The target is aspartate 1-decarboxylase: MQLSLLKAKIHRATVSHSELNYEGSIAIDGLLLEAAGLYEFEKVHIWNVTNGARFTTYAIRAEHGSGIISVNGGAARYVQVGDLVIVAAFAQMSEDEAAVFSPNLVYVDAANAMTHTNHSIPTQVA

The starting binder is a nanobody, numbered sequentially along its chain: EVKLVESGGGLVQPGGSLRLSCAASGRSFIIFTSGWYRQTPGKQRDLVAGIYKRGEIEYGDSVKGRFTISRDNTKNTVYLQMNSLKPEDTAVYYCAALVEDLSDGNQYLYWGQGTQVTVSS

The structures and binding effects described here, however plausible, are computed predictions and not measurements.

Design 1. The starting nanobody is the first reference. Its L98, in CDR3, lies against target E34, A35 and M114. Would L98W leave it binding any differently?

Result: Yes, far more weakly in the prediction. No reliable bound arrangement emerges, which suggests that a space suited to leucine cannot take an indole ring.

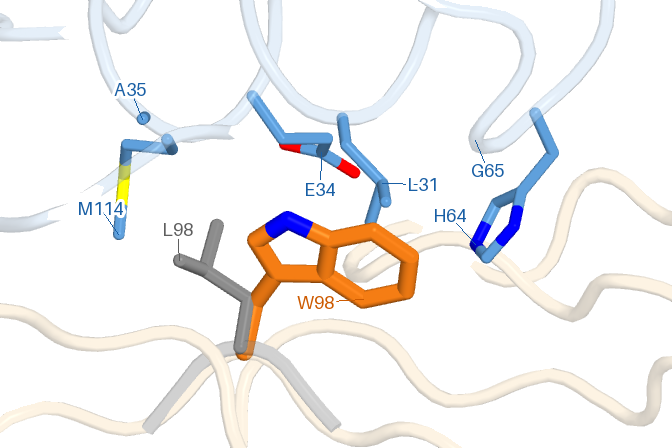
L98W laid onto the reference pose, with the old side chain gray, the new one orange and target residues, including E34, A35 and M114, blue. The close-ups each come from a single predicted structure, whose polar contacts are dashed; the discussion ignores those that don't recur across predictions.

Design 2. In CDR1, T33 touches target L31 and E34 and hydrogen-bonds to target H64. Is T33W an upgrade over the reference?

Result: No, it is a large predicted downgrade, and the binder's placement becomes uncertain. Tryptophan removes the hydroxyl and probably crowds a closely fitted spot.

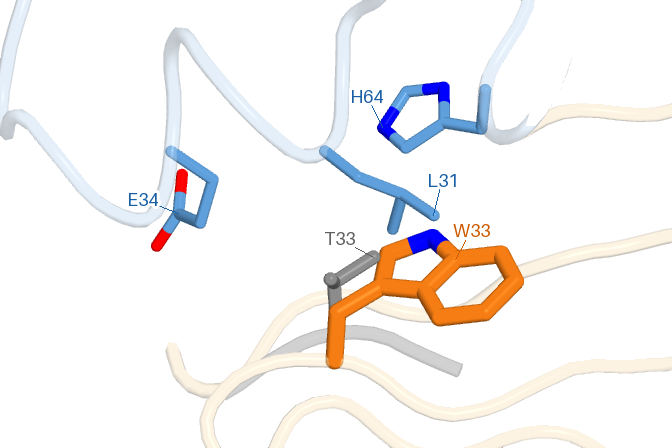
T33W beside target L31, E34 and H64.

Design 3. The ring of Y52, in CDR2, rests against target G30, E34, R61 and H64. After Y52I, how well does the nanobody bind?

Result: Probably far less well than before. The modelled complex is too uncertain to assign new contacts, but a short, branched side chain is unlikely to cover the same surface as a flat ring.

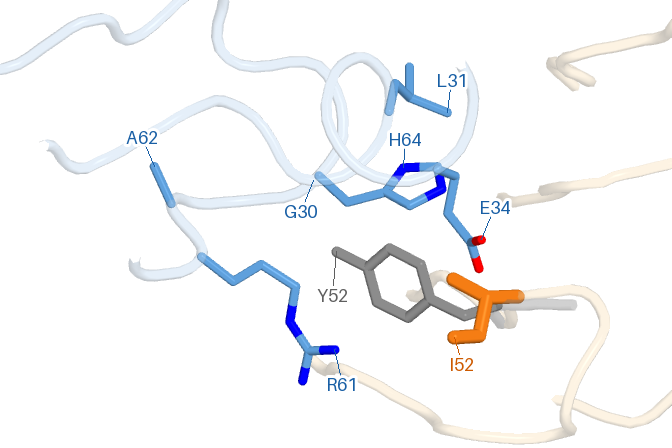
Y52I laid onto the reference pose, near target G30, E34, R61 and H64.

Design 4. The binder's G35, in CDR1, only grazes target H64. What does G35S do to the interaction?

Result: Nothing notable; the predicted interaction holds. Serine also just reaches H64, while binder T33 loses its packing against target L31, and binder Y37 against target H64 and G65. A small side chain seems tolerable, but the reference keeps glycine.

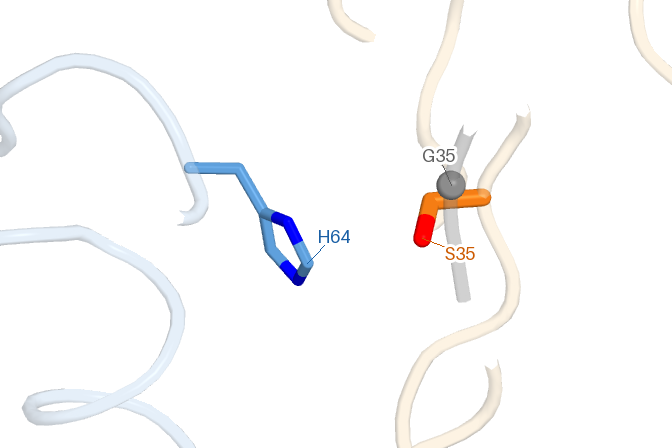
G35S beside target H64.

Design 5. In CDR3, L109 makes only light contact with target L31, M114 and T115. Does L109Y compromise binding?

Result: Yes, predicted binding is severely compromised, with no dependable model of the complex. Leucine's sparse contacts do not explain so large a loss, though there may be too little room for tyrosine.

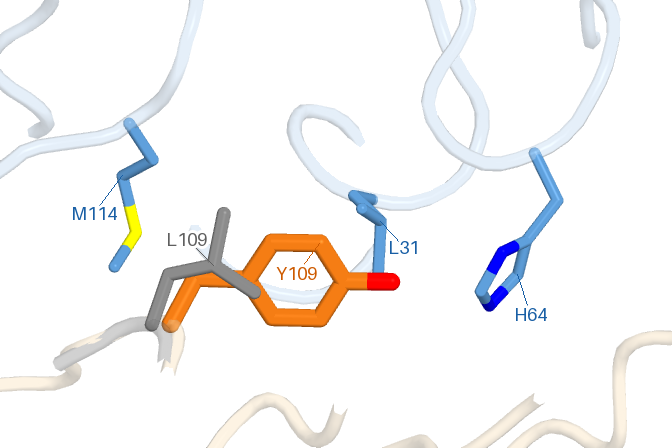
L109Y laid onto the reference pose, near target L31, H64 and M114.

Design 6. The neighbouring Y108 leans on target H116. Would Y108S change how the nanobody binds?

Result: Yes, it is predicted to bind more strongly. Serine merely brushes target M114, T115 and H116, so new contacts do not account for the gain. Perhaps accommodating the ring costs more than its packing returns. Y108S is carried forward into the reference.

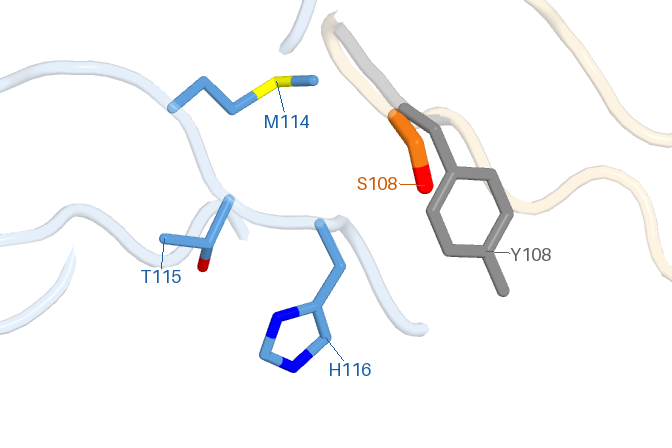
Y108S beside target M114, T115 and H116.

Design 7. F32, in CDR1, has no consistent contact with the target. Is F32K an upgrade for binding?

Result: Yes, it is a large predicted upgrade. Lysine hydrogen-bonds to the backbone of target E34, although binder N106 loses its packing on target T117, and binder Q107 a backbone-to-backbone bond with it. A flexible, positive donor probably suits this acidic spot on the helix better than a phenyl ring does. The reference now carries F32K/Y108S.

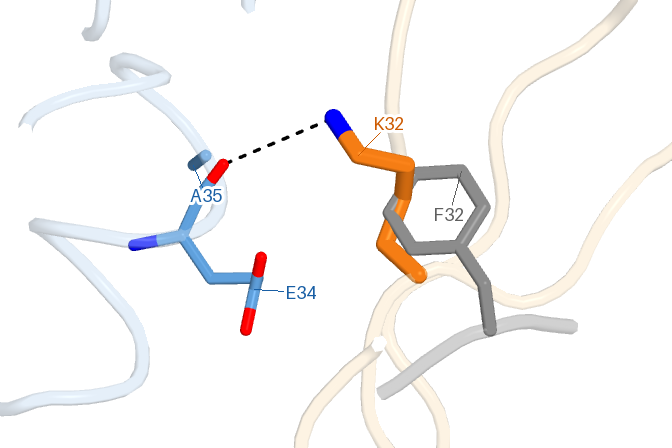
F32K beside target E34 and A35.

Design 8. The binder's S34, in CDR1, lies just within reach of target H64. After S34R, how well does the nanobody bind?

Result: Probably less well than before. Contact with H64 stays marginal at this position, and binder T33 gains packing against that histidine. Neither explains the loss; the long, charged side chain may disturb the nanobody's own structure.

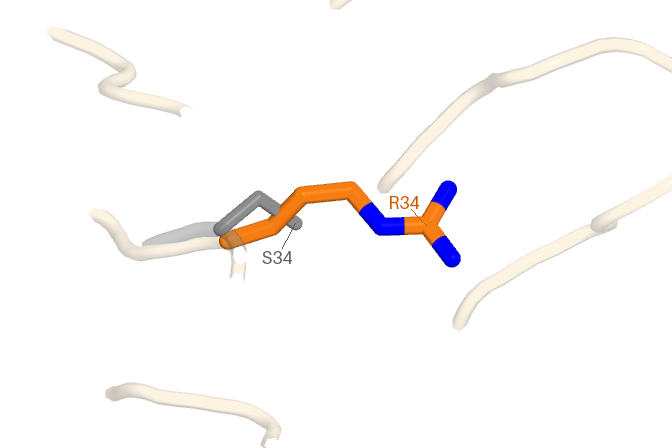
S34R, with no target residue near enough to be drawn.

Design 9. In the reference, S108 of CDR3 only skims target M114. What does S108G do to the interaction?

Result: Nothing notable in the prediction. Glycine skims M114 too, which suggests that small size matters here more than serine's hydroxyl. Serine stays.

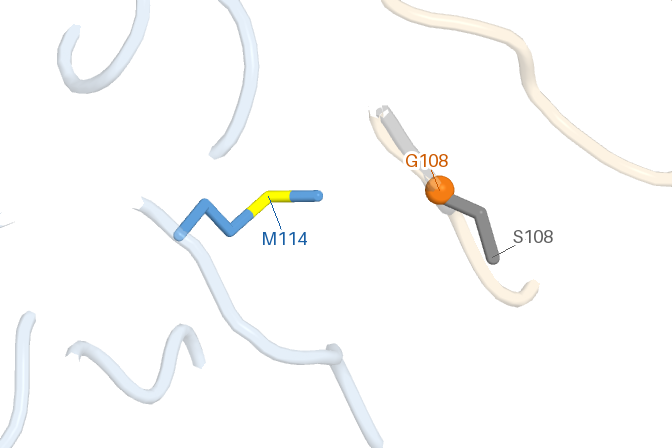
S108G beside target M114.

Design 10. G105, in CDR3, hydrogen-bonds through its backbone to target H119. Does G105H compromise binding?

Result: No, predicted binding is intact. Histidine keeps the bond and adds packing against H119, while binder E58 gains contact with target H64. The backbone bond, available to either residue, may be what counts. The reference is unchanged.

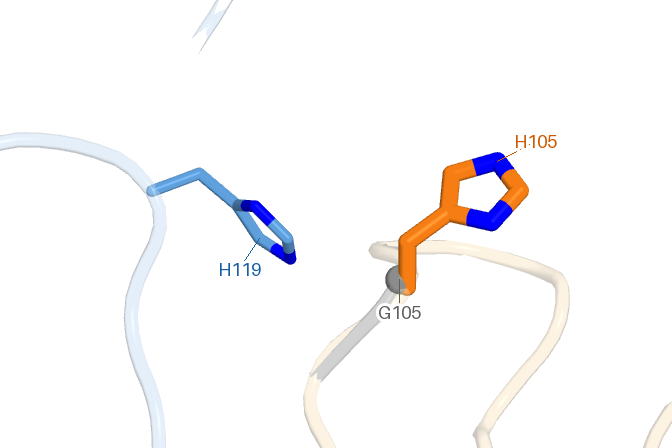
G105H beside target H119.

Design 11. E56, in CDR2, forms a salt bridge with target R61. Would E56D leave the nanobody binding any differently?

Result: No, essentially no differently, as modelled. Aspartate retains the bridge, presumably because the flexible arginine can meet a shorter partner. The reference keeps glutamate.

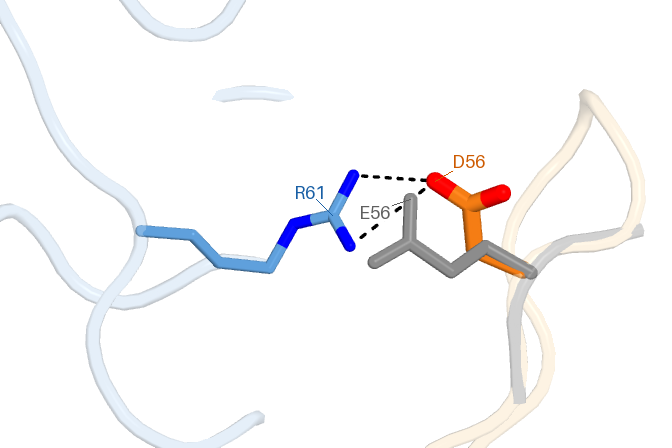
E56D beside target R61.

Design 12. The binder's K32 donates a hydrogen bond to the backbone of target E34. Is K32Y an upgrade over the reference?

Result: No, it is a predicted downgrade. Tyrosine makes no lasting target contact. Among other shifts, binder T33 switches its hydrogen bond from target H64 to E34, and binder L98 and Q107 lose packing on target E34 and A35, respectively. Like phenylalanine, tyrosine seems unable to stand in for the charged amine.

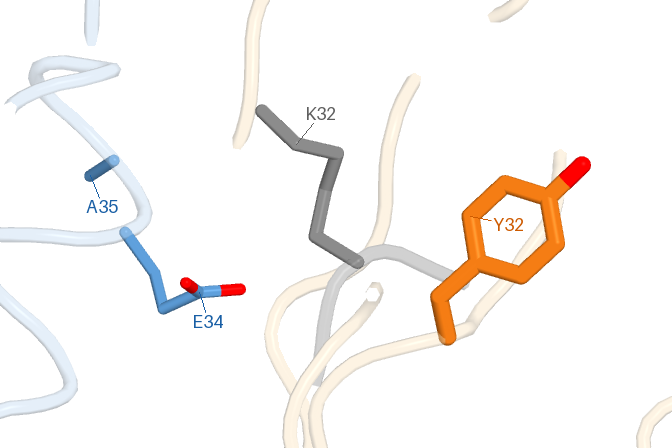
K32Y beside target E34 and A35.

Design 13. E58, in CDR2, hydrogen-bonds to the backbone of target H64 and sits against the like-charged target E63. After E58D, how well does the nanobody bind?

Result: Probably about as well as before. Aspartate keeps the bond, avoids E63 and rests against H64, with which binder T33 and Y52 also gain contacts. Reduced repulsion may be offset by the lost packing on E63. The substitution is not kept.

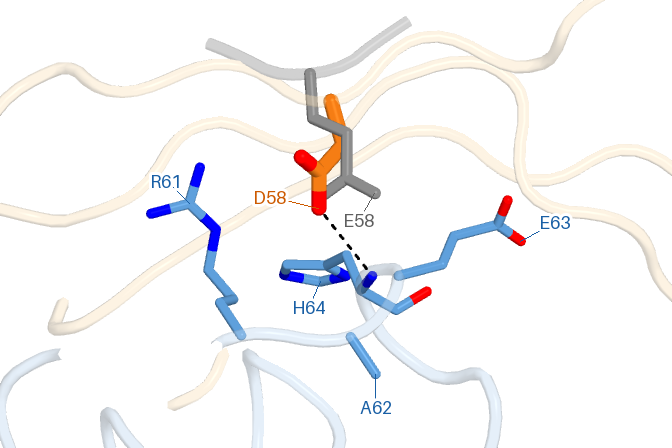
E58D beside target R61, A62, E63 and H64.

Design 14. In the current reference, R54 of CDR2 lies against target Y39. What does R54I do to the interaction?

Result: It loosens the predicted interaction. Isoleucine has no persistent contact with the target. It probably lacks the reach, and it gives up a positive charge near target E34, arginine's salt-bridge partner in the starting model.

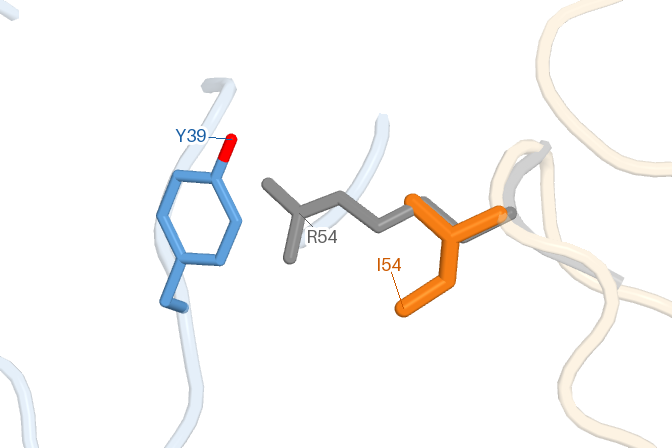
R54I beside target Y39.

Design 15. The binder's Y52 still spans target G30, E34, R61 and H64. Does Y52Q compromise binding?

Result: Yes, binding is expected to suffer greatly, and the nanobody cannot be placed with confidence. Polar glutamine fares poorly just as nonpolar isoleucine does, pointing to a need for the broad aromatic ring.

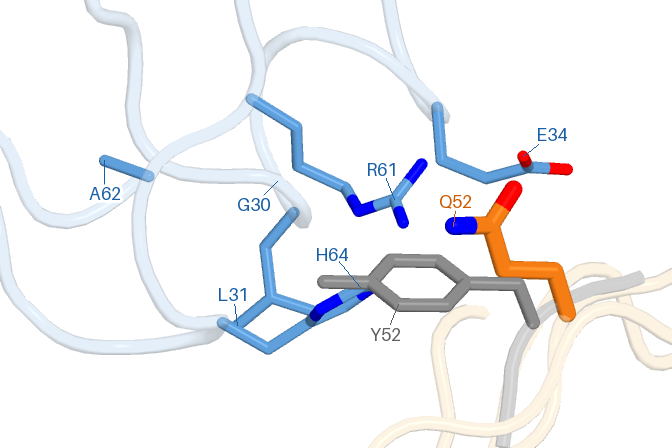
Y52Q laid onto the reference pose, near target G30, E34, R61 and H64.

Design 16. The binder's R54 has target Y39 as its packing partner. Would R54Y change how the nanobody binds?

Result: Yes, it is predicted to bind more weakly. The new tyrosine hardly meets Y39, so an uncharged ring appears to be a poor replacement for a flexible, positive side chain.

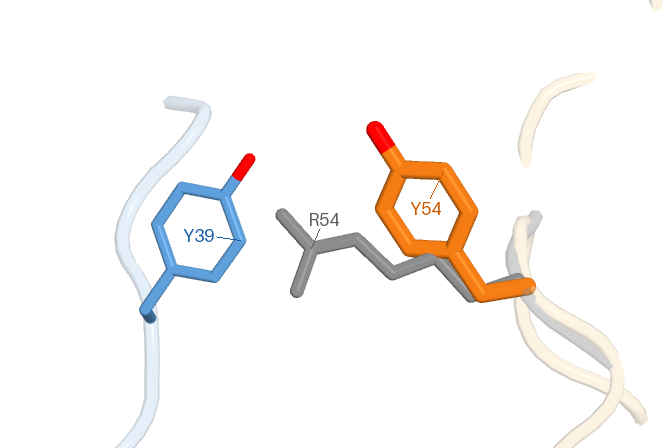
R54Y beside target Y39.

Design 17. R54K alters the same CDR2 contact with target Y39. Is it an upgrade over the reference?

Result: No, it is a sideways move in the prediction, and arginine stays. Lysine only grazes Y39. Packing on target E34 is gained by binder K32 and lost by binder Y52, and binder Q107 regains its backbone-to-backbone bond with target T117. Since lysine is tolerated where isoleucine and tyrosine are not, charge probably matters more than packing on Y39.

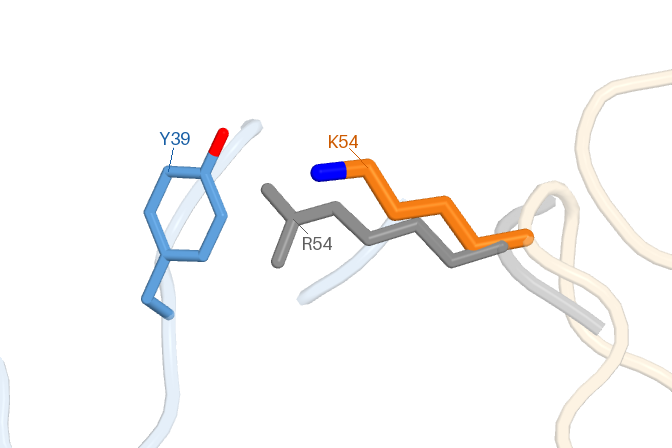
R54K beside target Y39.

The best design overall is F32K/Y108S, predicted to bind far better than the starting nanobody: EVKLVESGGGLVQPGGSLRLSCAASGRSFIIKTSGWYRQTPGKQRDLVAGIYKRGEIEYGDSVKGRFTISRDNTKNTVYLQMNSLKPEDTAVYYCAALVEDLSDGNQSLYWGQGTQVTVSS

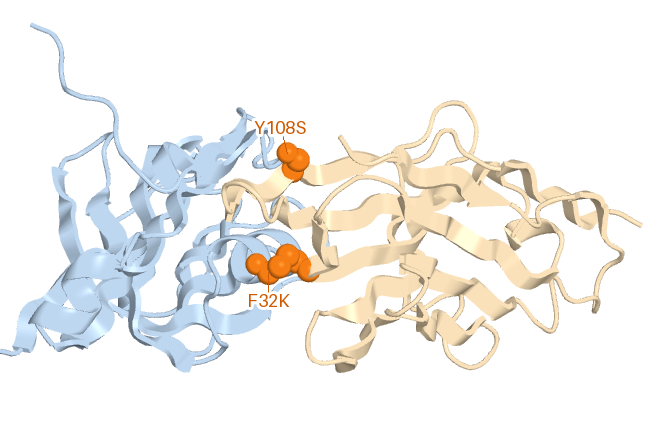
The final complex, with the target pale blue, the binder pale orange and the side chains changed by F32K/Y108S as orange spheres.

Against this target, the predictions favor a binder that fits closely around the helix bearing E34 and the loop bearing H64. Binder Y52 spans both and appears to need its ring. Binder T33, L98 and L109 are best left as threonine and leucines, since a large aromatic at any of them sharply weakens predicted binding. Framework Y37 and L47 also meet the H64 loop, and CDR3 Q107 hydrogen-bonds to target A35 and T117, though no substitution tests these three.

Around that core, the predictions favor long, positive side chains on the binder: lysine at 32 to reach the backbone of target E34, and arginine or lysine at 54. Either acidic residue serves at binder 56, opposite target R61, and at 58. Binder 108 does best when small, and 105 accepts glycine or histidine, both bonding through the backbone to target H119. The substitutions to avoid are aromatics at binder 32, 33, 98, 108 and 109, arginine at 34, uncharged residues at 54, and those that remove the ring at 52.